The target was the transcriptional repressor PagR from a Flavobacteriales bacterium.

Target sequence: MIELKKLETASEMLKAIAHPMRIAIVDMLSDGKKLSVTEIHEALKIEQAVASHHLSILKNKGVLSHERMGKNCYYTLKHPRLSQIIICIDKCQNEI

Starting nanobody, numbered sequentially rather than by an antibody scheme: EVQLVESGGGLVQAGGSLRLSCVASGIDVRHSILAWYRQPPGNERDWVATIGNIITLYADSVKGRFTVSRDNAKNTLYLQMNSLEPEDTATYYCWDNGNKIWGQGTLVTVSS

Predicted starting complex, target first:
């Protein structure tokens, strides 16, 4: 019962990460980085509305946290180890 | 204090290759969001590539010709430039997105 809910939560988190732009966002937020929407859209060279859309998906599915720091709002990985998913997949792709 | 020092620029013939280096101090390139930009003579700085943790994004104009890599032990970011064209002539800059710091730049001239 409790373990099934954990599996459902994990599934929703993986589904949220399963997009090229969202993978890039998770990768950029590695190692406890805090980035604003402005920093993310500029770094990825996508429109701010597009970045906001992807960030909302990740936040709503428990991948990211949203923090207010003074006048600015920042995103972080909700769990710092989530970036290891990207590293693991990258290693698998390089072992063909 | 964060510093970025580019090197490896020079004169190269069209079709040639060149590798640029960006040595960082005050940050760890392993954990930084870095970028390469270039400024053609008389023009604004143009984005070339953004380097996250392990994923790199490239401008369309350089895809397939330019490759970014890191050497964590030397705290250095590289830009391997292949199949160079005269339009690639520019001063190339390393950029630290987190600290908003530019390097001094290194000039690349591609002759026909």

All structures and binding effects described here were computed, and none was measured in an experiment.

## Design 1: I54G

Ile54, in the binder's CDR2, lay against target Ile86, Ile87 and Asp90, and its backbone hydrogen-bonded to target Asp27. Swapping it for glycine was predicted to be deleterious. No reliable pose emerged, perhaps because glycine removed a hydrophobic anchor and loosened the loop.

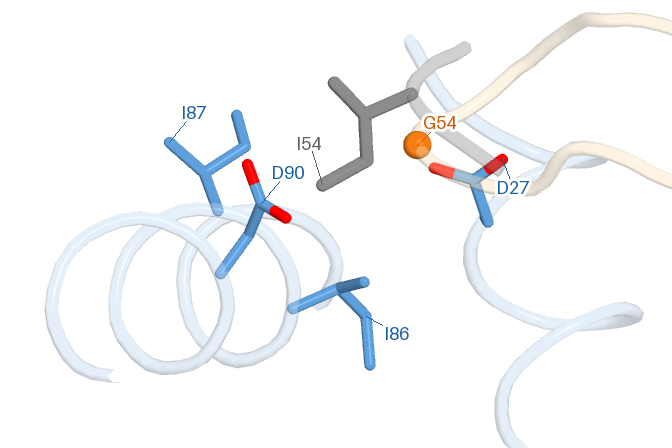
I54G laid onto the parent's pose, with the old side chain gray, the new residue orange, and target Asp27, Ile86, Ile87 and Asp90 blue. In every panel, a dashed line is a polar contact in that particular model; the text goes by what most predictions agree on, which may be fewer bonds.

## Design 2: H31N

His31 in CDR1 touched and hydrogen-bonded to target Asp31, while its backbone bonded to target Lys33. Asparagine was predicted to be neutral and was not kept. It only grazed those two residues, suggesting that the histidine's contacts contributed little.

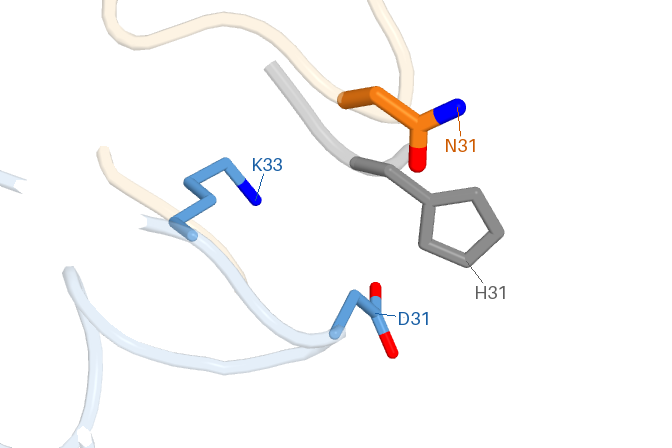
H31N beside target Asp31 and Lys33.

## Design 3: I55Y

CDR2 Ile55 rested on target Ile23 and Asp27, with a backbone hydrogen bond to the latter. With tyrosine, the modelled interaction got weaker, and the binder could not be placed confidently. The ring may have been too bulky to fit against this helix.

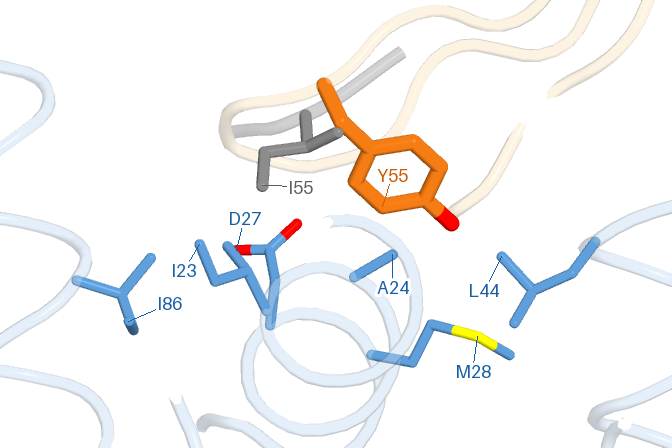
I55Y with target Ile23, Ala24, Asp27, Met28, Leu44 and Ile86.

## Design 4: N97L

Asn97 in CDR3 only brushed target Glu39 and Ala43. The leucine design was superior by the score and became the parent sequence.

Leu97 lightly touched target Met28, Leu35 and Ala43, nonpolar surroundings that probably suited it better than an amide. Other contacts shifted too. Binder Lys100 gained a salt bridge to target Glu39, and binder Ile54 and Ile55 gained packing against target Asp27 and Ala24, respectively. Binder Thr50 lost its hold on target Ala43, and binder Asn53 its packing against Asp27.

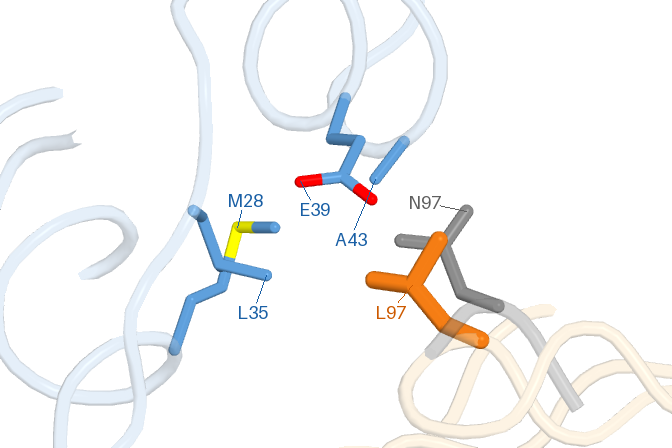
N97L among target Met28, Leu35, Glu39 and Ala43.

## Design 5: S32Y

CDR1 Ser32 made marginal contact with target Lys33. Predicted binding was weaker with tyrosine. The ring added no firm contact, and binder Ile33 lost its packing against Lys33, so the extra bulk may have disturbed the loop.

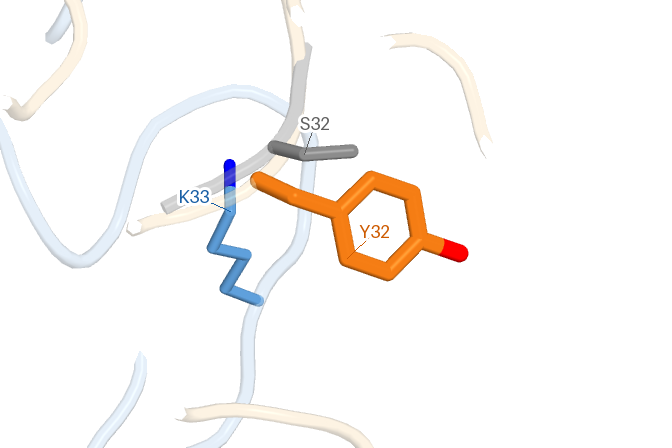
S32Y near target Lys33.

## Design 6: I33W

Binder Ile33, in CDR1, sat against target Met28 and Lys33. Tryptophan left predicted binding about the same, and the parent sequence stood.

Trp33 reached target Ala24, Asp27, Met28 and Leu44 and hydrogen-bonded to Asp27, as did binder Asn53. However, binder Ile54 and Ile55 lost their backbone bonds to Asp27, which plausibly cancelled the gains.

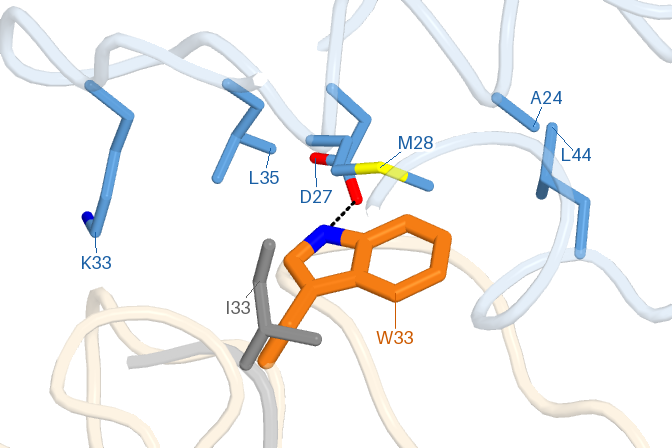
I33W with target Ala24, Asp27, Met28, Lys33, Leu35 and Leu44.

## Design 7: H31W+I55N

Binder His31 bonded to target Asp31 and Lys33, while binder Ile55 contacted target Ala24 and Asp27. The double swap was predicted to destabilize the complex severely, and it gave no trustworthy pose. Placing a polar amide at a hydrophobic contact was a plausible cause, but its effect could not be separated from the tryptophan's.

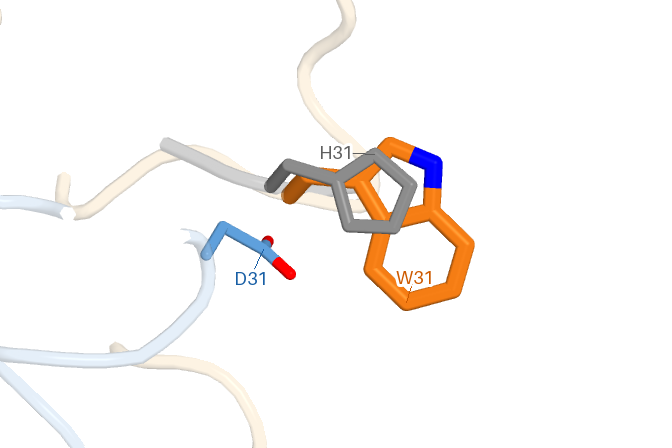
The H31W swap beside target Asp31.

## Design 8: H31T+G98K

Binder His31 again started in contact with target Asp31 and Lys33, whereas CDR3 Gly98 had no lasting partner. The modelled interaction got stronger, and both swaps entered the parent sequence.

Thr31 kept only the backbone bond to Lys33. Lys98 hydrogen-bonded to the backbone of target Lys34 and replaced binder Lys100 in the salt bridge with target Glu39. Binder Thr50 also regained its contacts with target Ala43. The new lysine offered a likely explanation, though neither swap was tested alone.

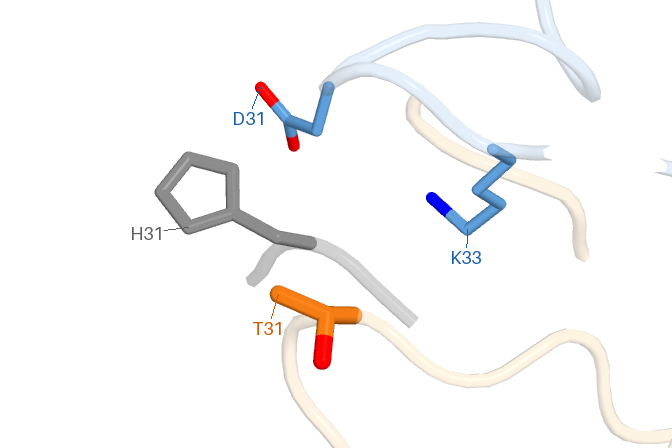
The H31T swap with target Asp31 and Lys33.

## Design 9: G52L

Gly52 in CDR2 scarcely reached target Asp27 and Met28. Leucine was predicted to stabilize the complex and was carried forward. It nestled against target Ala24 and Met28, probably filling a hydrophobic space that glycine had left empty. This apparently outweighed the loss of contacts from binder Ile33 to target Leu35 and from binder Thr50 to target Ala43.

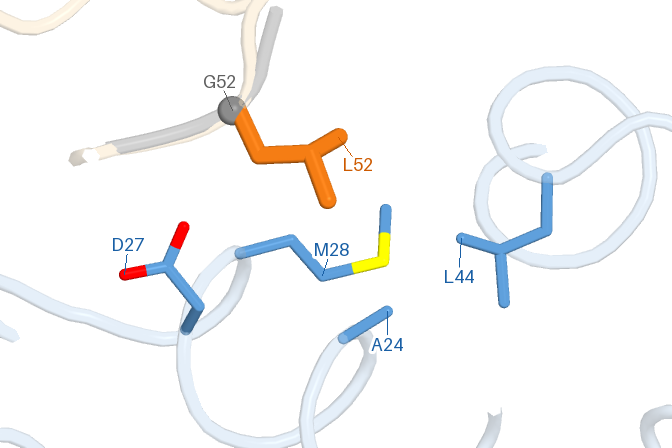
G52L facing target Ala24, Asp27, Met28 and Leu44.

## Design 10: L57Y

CDR2 Leu57 leaned on target Leu44. The tyrosine design was inferior by the score. It retained that packing and added hydrogen bonds to the backbone of target Ala43 and Leu44, so the contacts did not explain the decline.

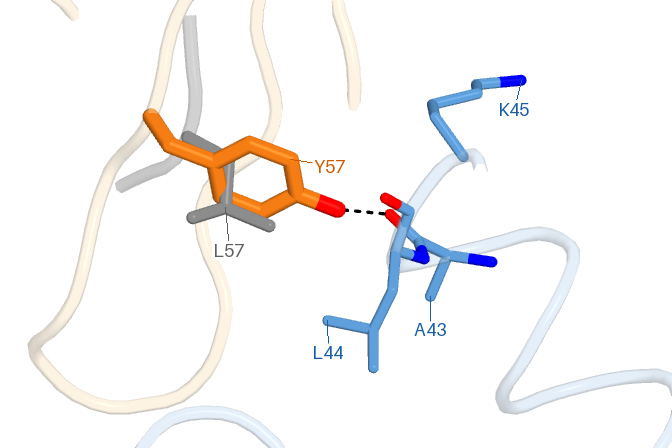
L57Y alongside target Ala43, Leu44 and Lys45.

## Design 11: L52S

Binder Leu52 covered target Ala24 and Met28. With serine, predicted binding was much weaker. Ser52 still touched Met28 and hydrogen-bonded to target Asp27, but it no longer reached Ala24. A polar bond seemed a poor substitute for hydrophobic filling here.

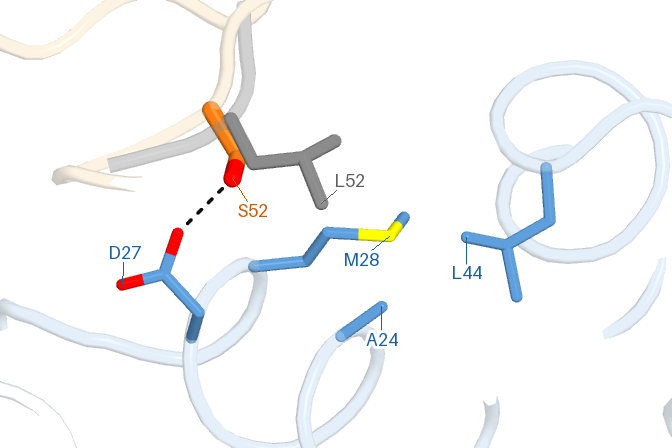
L52S near target Ala24, Asp27, Met28 and Leu44.

## Design 12: L52P+N53T

Binder Leu52 contacted target Ala24 and Met28, and its neighbour Asn53 touched and hydrogen-bonded to target Asp27 and Ser30. Together, the swaps were predicted to be strongly deleterious.

Pro52 kept only Met28, while Thr53 bonded to target Asp27, Ser30 and Lys33. Binder Leu97 lost its packing against target Ala43. Uncovering Ala24 echoed the serine design, and proline may have strained the loop, but the threonine's share remained unknown.

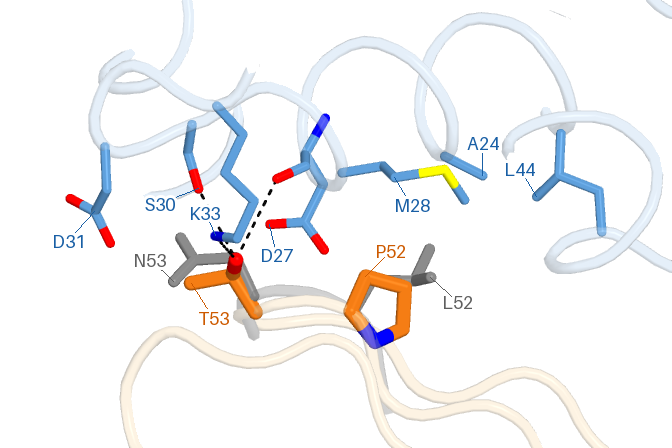
L52P+N53T with target Ala24, Asp27, Met28, Ser30 and Lys33.

## Design 13: I54Q

Binder Ile54 lay against target Ile86, Ile87 and Asp90. The modelled interaction got weaker with glutamine. Gln54 preserved the backbone bond to target Asp27 and touched both isoleucines, but lost Asp90. As with glycine, the result suggested that this patch favored a substantial nonpolar side chain.

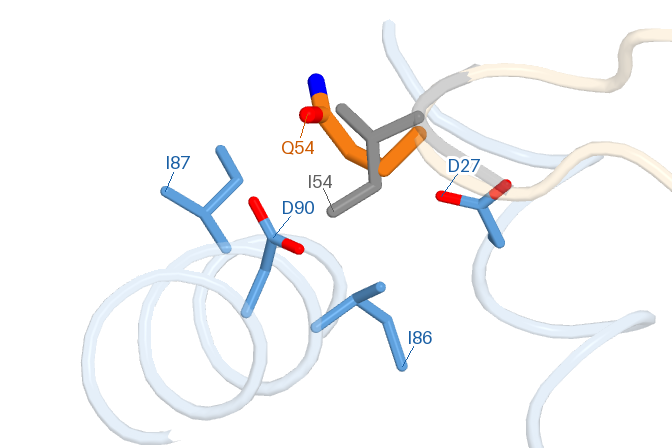
I54Q against target Asp27, Ile86, Ile87 and Asp90.

## Design 14: T50I

CDR2 Thr50 by now only skimmed target Ala43. Isoleucine was predicted to destabilize the complex, even though it packed against target Ala43 and Lys45. Losing the hydroxyl, which had bonded to the Ala43 backbone in several designs, may have mattered, although the parent sequence lacked that bond.

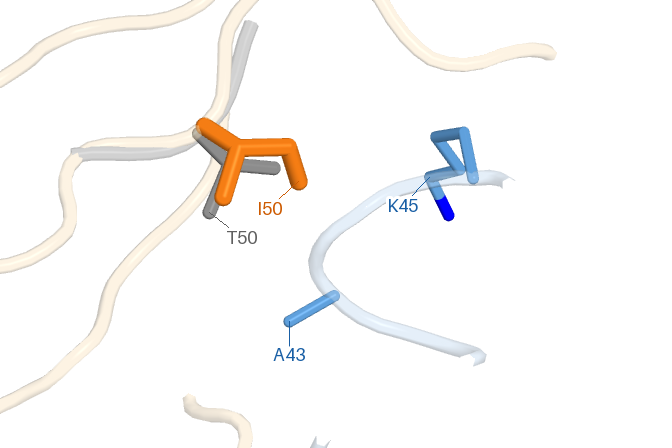
T50I beside target Ala43 and Lys45.

## Design 15: L52Y

Tyrosine replaced binder Leu52, the partner of target Ala24 and Met28. This design was inferior by the score. Tyr52 kept both contacts, added target Asp27, Ala43 and Leu44, and bonded to the Ala43 backbone. Binder Arg30 also gained a salt bridge to target Asp31. The longer contact list did not account for the result, though the ring may have crowded a space better sized for leucine.

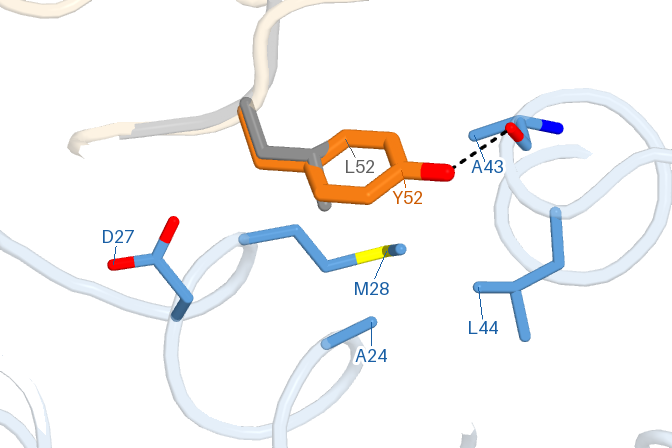
L52Y among target Ala24, Asp27, Met28, Ala43 and Leu44.

## Design 16: T31N

Binder Thr31 met target Lys33 through a backbone hydrogen bond. The swap to asparagine was predicted to be neutral and was not adopted. Asn31 made the same bond, again suggesting that the choice among modest polar side chains mattered little here.

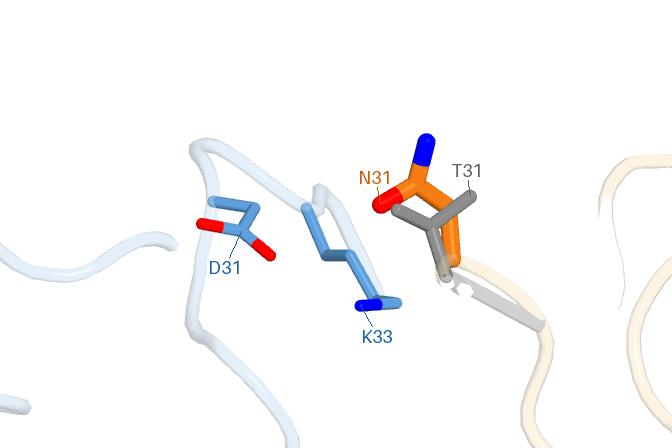
T31N near target Asp31 and Lys33.

## Design 17: L57F+L97V

Binder Leu57 touched target Leu44, and binder Leu97 touched target Glu39 and Ala43. Predicted binding was weaker after the two swaps. Phe57 stayed on Leu44, while the shorter Val97 kept only Ala43. Either lost reach at position 97 or a poorly fitting ring at position 57 could have been responsible.

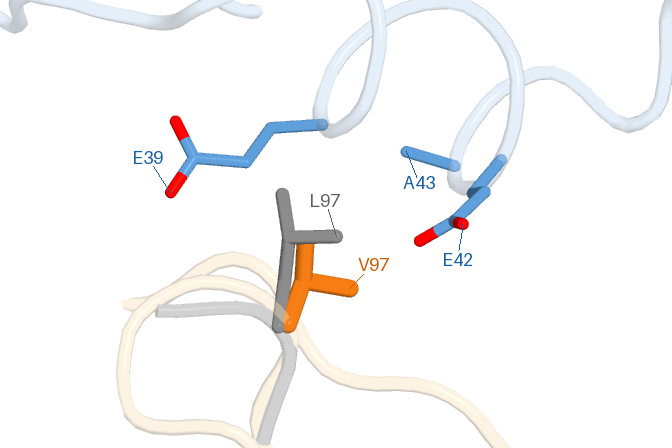
The L97V swap with target Glu39, Glu42 and Ala43.

## Design 18: T50G

Binder Thr50, in faint contact with target Ala43, was swapped for glycine. The change was predicted to be deleterious. Gly50 made no persistent contact, and binder Leu97 lost its packing against Ala43. Since isoleucine had also fared worse, threonine's size and polarity may have helped support nearby residues.

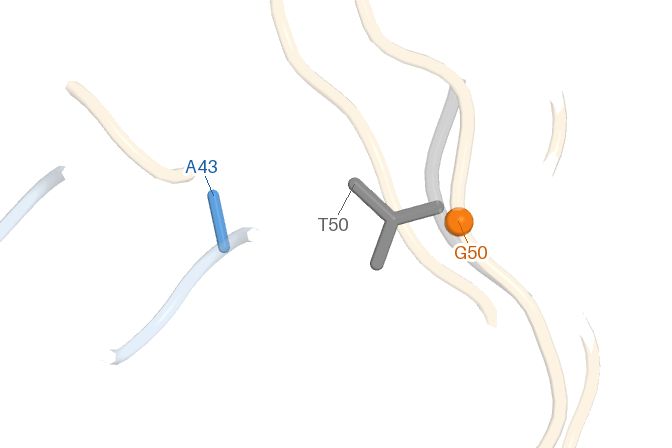
T50G next to target Ala43.

## The resulting design

The best design carried H31T+G52L+N97L+G98K. It was far superior to the start by the score, with a confidently predicted interface.

Final sequence: EVQLVESGGGLVQAGGSLRLSCVASGIDVRTSILAWYRQPPGNERDWVATILNIITLYADSVKGRFTVSRDNAKNTLYLQMNSLEPEDTATYYCWDLKNKIWGQGTLVTVSS

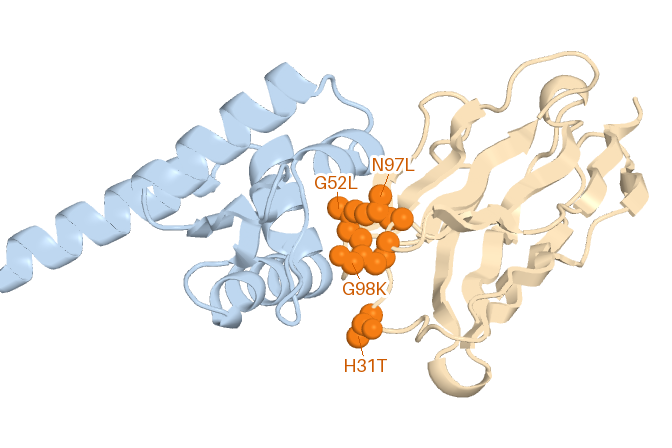
The whole final complex, with the target pale blue, the binder pale orange and the side chains changed from the start as orange spheres.

## What the predictions favored

The predictions favored aliphatic CDR2 side chains against the target's helices: Leu52 on Ala24 and Met28, Ile54 on Ile86, Ile87 and Asp90, Ile55 on Ile23 and Ile86, and Leu57 on Leu44. The backbone of binder residues 53 to 55 hydrogen-bonded to target Asp27, an arrangement that appeared worth preserving.

Around this core, binder Ile33 covered target Met28 and Lys33, binder Leu97 met target Glu39 and Ala43, and framework Tyr37 and Trp47 held target Lys45. Lysine in CDR3 seemed to suit the nearby target glutamates, although the pairing varied: the final model showed Lys100 bridging to Glu42, without the earlier Lys98 bridge to Glu39. Binder position 31 tolerated histidine, asparagine or threonine, while position 50 did best with threonine.

The predictions disfavored tyrosine at binder positions 32, 52, 55 and 57, and small or polar residues at 52 and 54. Extra contacts and hydrogen bonds did not by themselves bring stronger predicted binding, and nonpolar side chains of fitting size appeared to matter more.